An arginine sits in a loop of this bacterial PIN domain-containing protein, at a site it shares with several leucines and a pair of glutamates. The binder facing it is an antibody Fv. Nothing here has been assayed: the structures and all effects on binding are a model's predictions.

The target: MNLLLDSHIVLWWLSDDERLTRKARRLIERADDVFVSAATTWELAVKASLGKLRMPEGFLEVVEAQGFTHLPITPLHALAVQSLPWHHRDPFDRILLAQALVEGLGLVSVDDALASYGKFVIGV

The starting Fv: VH: QVQLVQSGAEVKKPGASVKVSCKASGYIFSTTAFHWVRQAPGQGLEWMGYIHPNANITKYNEKFKGKATMTSDTSASTAYMELSSLRSDDTAVYYCARPPNFFATALLYWGQGTTVTVSS VL: DIVMTQSPSTLSASVGDRVTITCKASQSVFKYLAWYQQKPGKAPKLLISDATTLQSGVPSRFSGSGSGTEFTLTISSLQPDDFATYFCQQERSSPWTFGQGTKLEIK

A model of the two together, with the target as the first chain:
């Protein structure tokens, strides 16, 4: 199974947060490939610039050291956002949904609102 | 329980080198840095730098560049700091310390310290 | 390098006193400041992170305040166990410098 992680899952994995469920941990540990979107990197960088999160040096390298693969945002991913129903308005979540659909990935998310997009959204 | 256990005290002559170890248990090794902090006798604390294990990223306080070399061994859950060309003013207690997770910077976990004495 | 200056360097106080230690940065560190307690022969212990966040297990009589260039550690009612040296550390910019320390002596 090939996974794309939402931004909360990435944050909680790297912070060893108790909010990361056992279901999520097992999914990530058993996956063939685990992707982290450039959209997540972007969202975390924005939070850091606002002082809501500290972003230490080496974020990109530590993500790879977890066995995760960085997924760039392509023009095809960006265009695919236009076809998403308006169940959810957050642009960071919308690009993750689009990327998961285009790339055939399971989107691991804690946000119940995203389940309405389809079974490719794996609630944890 | 996270624990940091450092190697024992060392007595060295000027010009020698010393390698201090810091073994982590209760483990968050791969996502957080090992920081090194020194404290000369009767003096305050001085940040020397850090190493991220696995990611092989180091950051040095410029004062210690060329003096200190930080390495790690992921399979042994151990960080090392080597001090070269020792002088008497390198006499200090050397601590390893770690934040609780990747995003934190404040040093929650501390080793017991390693006393390095450089005497002529 | 960002220079961290603590005041006072030494403070004598009695059990029950309200104690205030200040830390001044030579340039803004936003909220990226930690406070540590160190007893003789022991490693430092984290008290406060991000200027104001009390570390789990630290007594509620400890509090931190401030942002930017001026920060304060307060002990609301001094206890015998609080006799120690206190250090601030900025974590905004490398090198992550410590203040020179404040020795708290109990009368």
């Amino acid at each position: 199974m090939n996974l794309l992680l939402d931004s909360h899952i990435v944050l909680w994995w790297l912070s060893d947060d108790e909010r990361l469920t056992r279901k999520a941990r097992r999914l990530i540990e058993r996956a063939d490939d685990v992707f982290v979107s450039a959209a997540t990197t972007w969202e975390l960088a924005v939070k850091a610039s606002l002082g809501k999160l500290r972003m230490p040096e080496g974020f990109l390298e530590v993500v790879e050291a977890q066995g995760f693969t960085h997924l760039p945002i392509t023009p095809l991913h960006a265009l695919a956002v236009q076809s998403l129903p308006w169940h959810h308005r957050d642009p960071f979540d919308r690009i993750l949904l689009a990327q998961a659909l285009v790339e055939g990935l399971g989107l691991v998310s804690v946000d119940d609102a995203l389940a309405s997009y389809g079974k490719f959204v794996i609630g944890v | 329980q996270v624990q940091l256990v450092q190697s024992g005290a060392e007595v060295k002559k000027p010009g020698a080198s010393v390698k201090v170890s810091c073994k982590a248990s209760g483990y968050i090794f791969s996502t957080t840095a090992f920081h090194w902090v020194r404290q000369a006798p009767g003096q305050g604390l001085e940040w020397m730098g850090y190493i991220h294990p696995n990611a092989n990223i180091t950051k040095y306080n410029e004062k210690f560049k060329g003096k200190a070399t930080m390495t790690s061994d992921t399979s042994a859950s151990t960080a090392y700091m080597e001090l070269s060309s020792l002088r008497s003013d390198d006499t200090a207690v050397y601590y390893c310390a770690r934040p609780p997770n990747f995003f934190a910077t404040a040093l929650l976990y501390w080793g017991q310290g390693t006393t390095v004495t450089v005497s002529s | 390098d960002i220079v961290m200056t603590q005041s006072p360097s030494t403070l004598s106080a009695s059990v029950g006193d309200r104690v205030t230690i200040t830390c001044k940065a030579s340039q803004s560190v936003f909220k990226y400041l930690a406070w540590y307690q160190q007893k003789p022969g022991k490693a430092p212990k984290l008290l406060i992170s991000d200027a104001t966040t009390l570390q789990s297990g630290v007594p509620s009589r400890f509090s931190g305040s401030g942002s930017g260039t001026e920060f304060t550690l307060t002990i609301s009612s001094l206890q015998p166990d609080d006799f120690a040296t206190y250090f601030c550390q900025q974590e905004r910019s490398s090198p992550w410098t410590f203040g020179q320390g404040t020795k708290l002596e109990i009368k």

Numbering runs sequentially along each chain, not by an antibody scheme. Binder residues are marked heavy or light; all others belong to the target. Each mutant is compared with the parent, the best design up to that point.

Heavy F103L shrinks a CDR-H3 side chain that rests against Leu11, Leu14 and Leu53. The mutant is predicted to be a worse binder than the parent. The leucine keeps Leu11 and meets Ser15 and Pro56, but leaves Leu14 and Leu53, while heavy Phe102 loses its backbone hydrogen bond to Leu14. A broad ring probably spans the target's leucine cluster better.

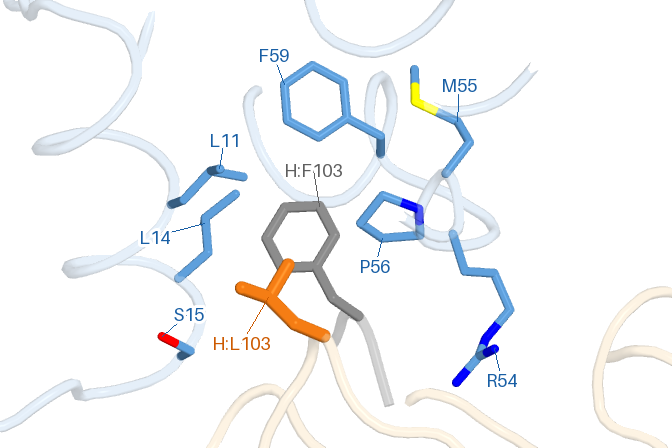
Heavy F103L, with the old side chain gray, the new one orange, and target residues including Leu11, Leu14 and Pro56 blue. In every panel, a dashed line is a polar contact in that particular model; the text follows the consensus of the predictions, so the two can differ.

Light Y32F removes the hydroxyl from a CDR-L1 ring lying against Arg54. The modeled complex suggests tighter binding, and this mutant becomes the parent. The ring now touches Gly51 and Leu53 too, and heavy Phe103 reaches Leu44, Pro56 and Phe59, although heavy Lys59 loses its salt bridge to Glu57. Without a hydroxyl to solvate, the ring may settle more closely against the loop.

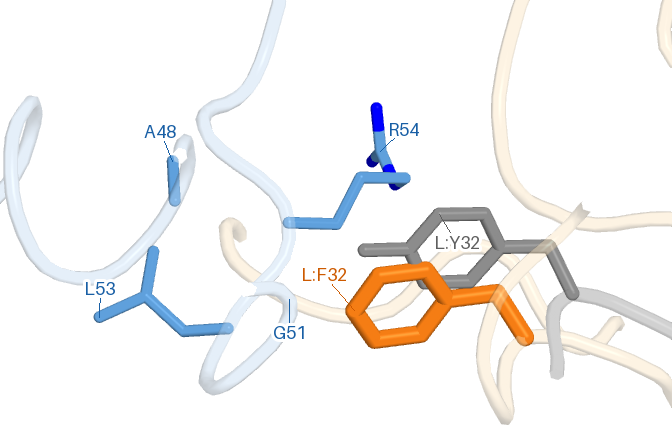
Light Y32F beside the target's Gly51, Leu53 and Arg54.

Heavy S30V puts a branched, nonpolar side chain where a CDR-H1 serine grazes Gln66. Predicted engagement stays about the same, and the parent is kept. Valine also only brushes Gln66, which suggests a peripheral position.

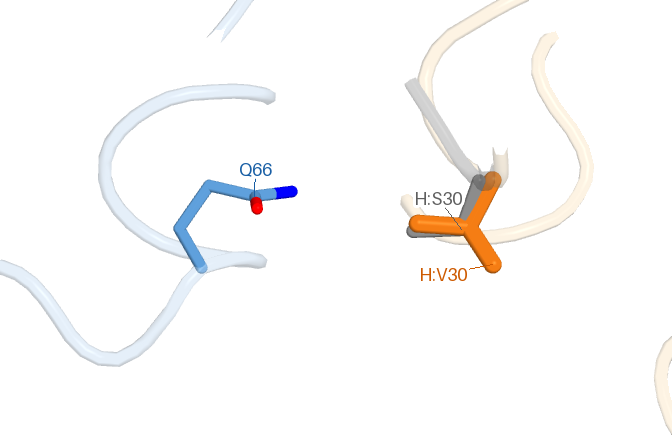
Heavy S30V with the target's Gln66.

Heavy F102L replaces a CDR-H3 ring that contacts Leu14, Pro56, Phe59 and Val62. The mutation is predicted to leave binding essentially unchanged and is not carried forward. Leucine retains Leu14 and Val62, and hydrogen bonds appear between its backbone and that of Leu14, and between heavy Asn101 and the backbone of Ser15. These may offset the lost nonpolar contact.

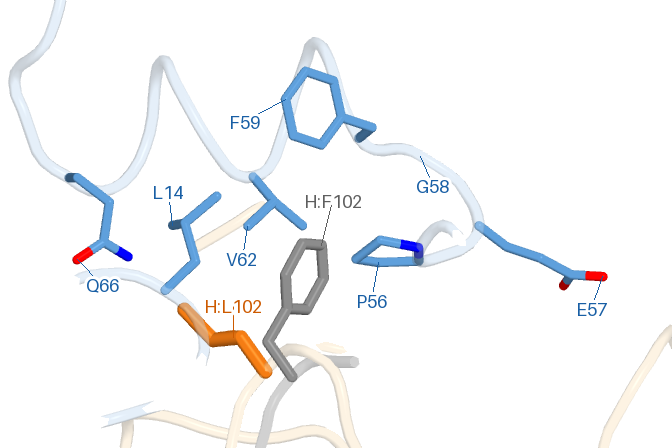
Heavy F102L among the target's Leu14, Pro56, Phe59 and Val62.

Heavy F29N exchanges a CDR-H1 phenylalanine that has no consistent target contact for a small amide. In the model it yields a binder roughly equivalent to the parent, which stands. The asparagine hydrogen-bonds to the backbone of Leu14 and touches Asp16, but such a bond may do little more than replace one to water.

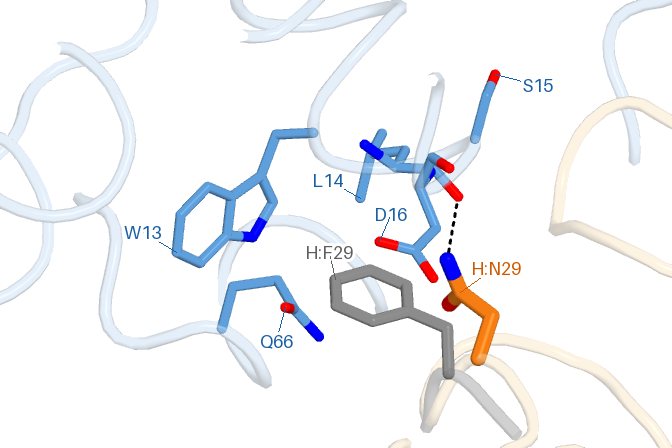
Heavy F29N near the target's Trp13, Leu14 and Asp16.

Heavy T105P places proline in CDR-H3, where threonine leans on Arg54. With this mutation, engagement is expected to be preserved, and the parent stays. Proline only skims Arg54, and light Ser94 loses a hydrogen bond to Glu57, so neither contact appears decisive here.

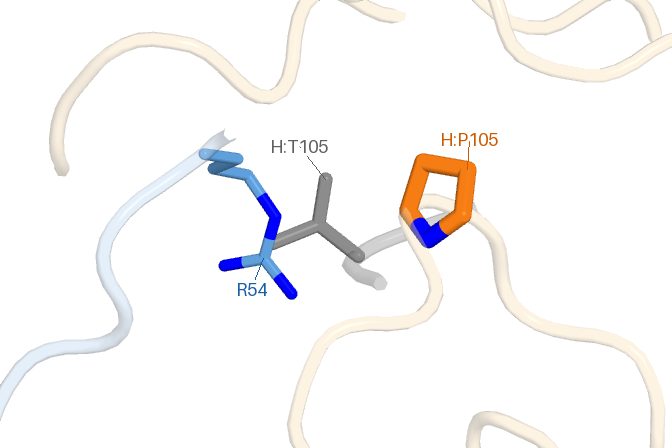
Heavy T105P with the target's Arg54.

Light K31H alters a CDR-L1 lysine in glancing contact with Gly51 and Lys52. The mutant is computed to be about as good a binder as the parent and is set aside. Histidine finds no lasting partner, and the lysine apparently has little to lose.

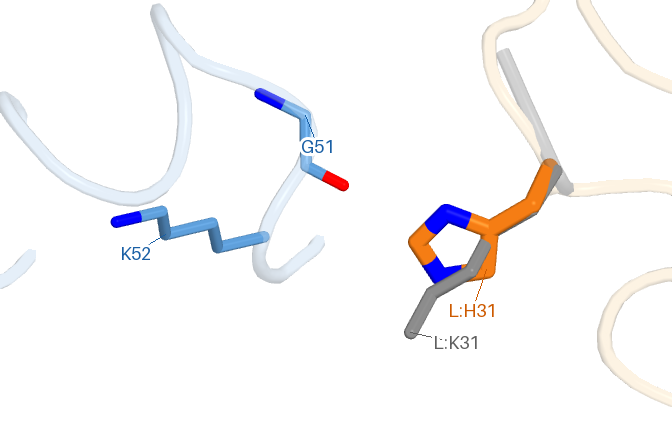
Light K31H near the target's Gly51 and Lys52.

Heavy I57K brings a positive charge to CDR-H2, where isoleucine lies against Gly58 and Glu61. The modeled complex suggests no appreciable change in binding, so isoleucine remains. Lysine keeps both contacts and forms a salt bridge with Glu61. The cost of desolvating the charges and restraining a flexible side chain may cancel their attraction.

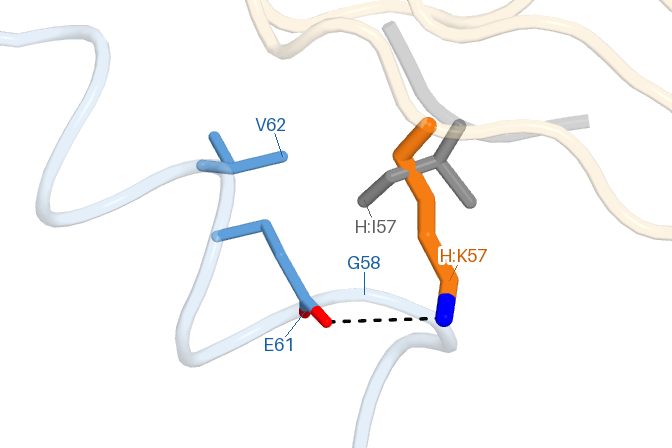
Heavy I57K beside the target's Gly58, Glu61 and Val62.

Light E91G removes the side chain of a CDR-L3 glutamate whose backbone hydrogen-bonds to Arg54. Predicted engagement strengthens, making light Y32F+E91G the parent. Glycine keeps only a marginal contact with Arg54 and nothing is gained elsewhere, so the contacts do not explain the result. Relief from a partly buried charge, or greater backbone freedom, is a possibility.

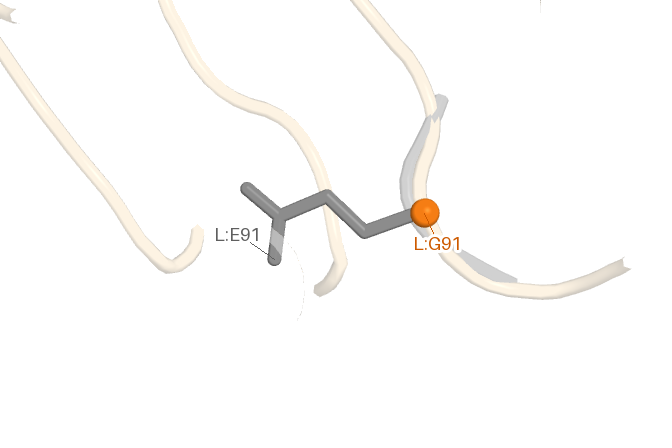
Light E91G, with no target residue near enough to be drawn.

Heavy F103P substitutes proline for the ring that now contacts Leu11, Leu14, Leu53 and Pro56. The mutation is predicted to make a far poorer binder and is dropped. The model cannot place this mutant reliably, so its contacts are unknown. Proline both removes the aromatic surface and constrains the backbone, and either could unsettle CDR-H3.

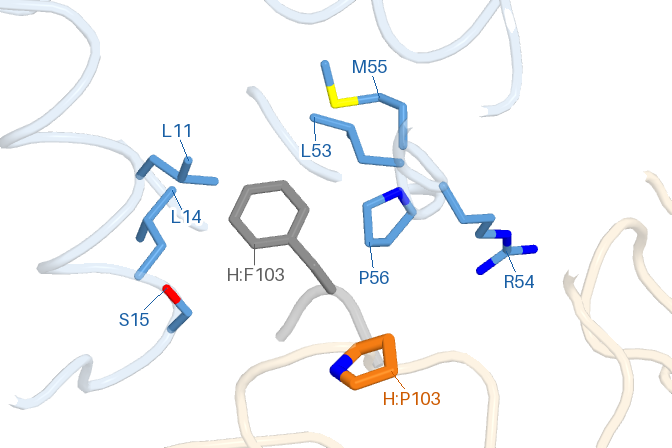
Heavy F103P laid onto the parent's pose, among the target's Leu11, Leu14, Leu53 and Pro56.

Heavy S30L replaces a serine that, in the current parent, hydrogen-bonds to Gln66. It yields a binder of much the same computed strength, and serine is retained. Leucine makes no steady contact with the target, which implies that the hydrogen bond is worth little.

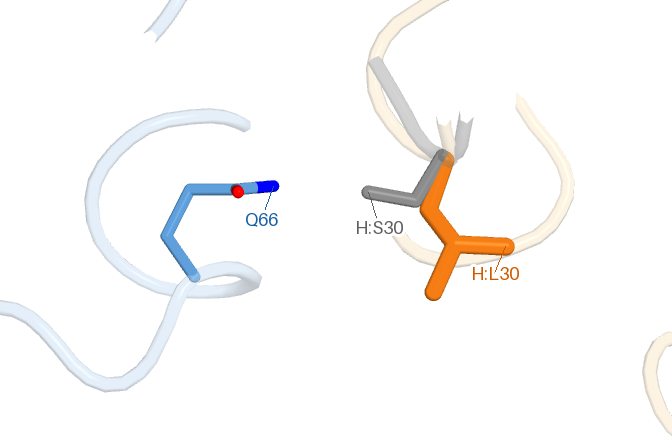
Heavy S30L with the target's Gln66.

Heavy F103R puts a long, charged side chain in place of the ring seated on Leu11, Leu14, Leu53 and Pro56. Engagement is expected to be severely impaired, and the parent stands. Of those partners, arginine keeps only Leu11. It hydrogen-bonds to Ser15 and pairs with Asp17, but also approaches the like charge of Arg19. These polar contacts seem a poor exchange for covering the hydrophobic cluster.

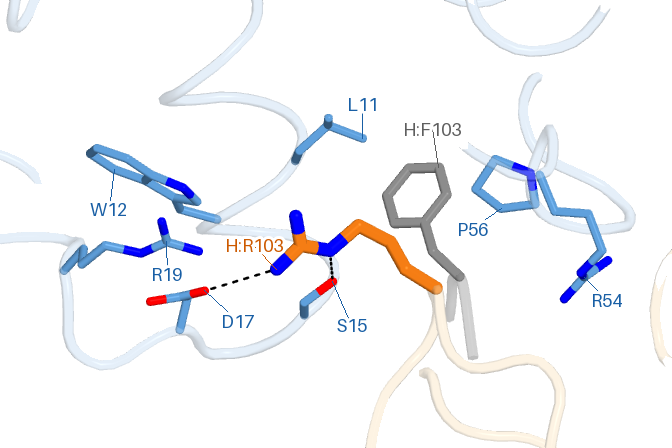
Heavy F103R among the target's Leu11, Ser15, Asp17 and Arg19.

Heavy I57Y installs an aromatic ring where isoleucine meets Gly58 and Glu61. The mutant is predicted to be a better binder and becomes the parent. Tyrosine keeps those contacts and extends to the target's Glu57. Heavy Lys59 also touches that glutamate, heavy Tyr50 hydrogen-bonds to its backbone, and light Ser94 bonds to Arg54. Glycine leaves the target's backbone exposed, and a flat ring plausibly covers it well.

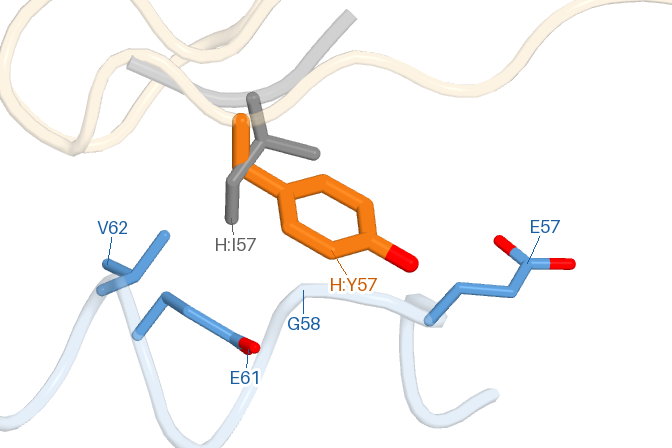
Heavy I57Y beside the target's Glu57, Gly58, Glu61 and Val62.

Heavy Y57K trades that ring, spread over Glu57, Gly58 and Glu61, for lysine. The modeled complex suggests looser binding, so tyrosine stays. Lysine again touches Gly58 and forms a salt bridge with Glu61, but gives up Glu57. Since it only matches isoleucine and falls short of tyrosine, coverage appears to matter more here than complementary charge.

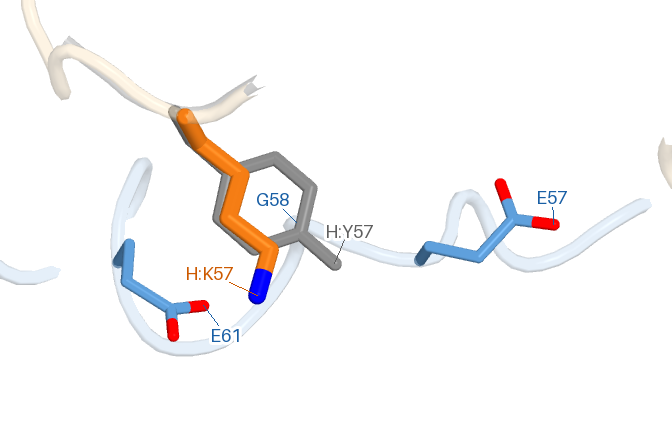
Heavy Y57K beside the target's Glu57, Gly58 and Glu61.

The best design of the series combines light Y32F+E91G with heavy I57Y. It is predicted to bind far better than the starting Fv, and its interface is modeled with confidence.

Its sequence: VH: QVQLVQSGAEVKKPGASVKVSCKASGYIFSTTAFHWVRQAPGQGLEWMGYIHPNANYTKYNEKFKGKATMTSDTSASTAYMELSSLRSDDTAVYYCARPPNFFATALLYWGQGTTVTVSS VL: DIVMTQSPSTLSASVGDRVTITCKASQSVFKFLAWYQQKPGKAPKLLISDATTLQSGVPSRFSGSGSGTEFTLTISSLQPDDFATYFCQQGRSSPWTFGQGTKLEIK

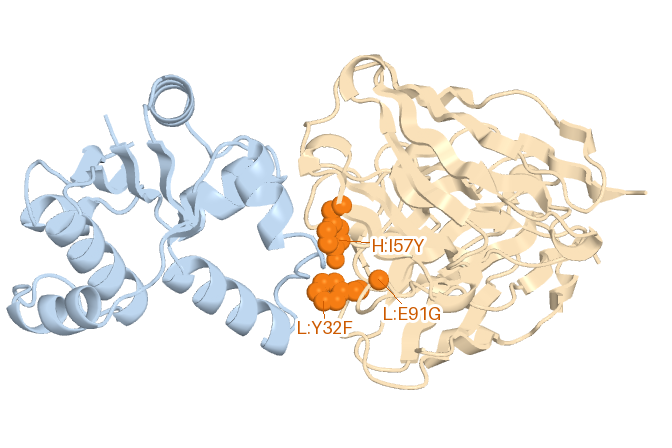
The whole final complex, with the target pale blue, the binder pale orange and the side chains that differ from the start as orange spheres.

For this target, the predictions favor aromatic rings at three places: phenylalanine at heavy 103 over Leu11, Leu14, Leu53 and Pro56; phenylalanine rather than tyrosine at light 32 against Gly51, Leu53 and Arg54; and tyrosine at heavy 57 across Glu57, Gly58 and Glu61. They also prefer glycine to glutamate at light 91, for reasons that remain uncertain. Heavy 102 accepts either phenylalanine or leucine, while heavy 29, 30 and 105 and light 31 tolerate the mutations tried. The changes to avoid are leucine and especially proline or arginine at heavy 103, and the exchange of the heavy 57 ring for lysine. At neither position does a new salt bridge make up, in the model, for the lost ring.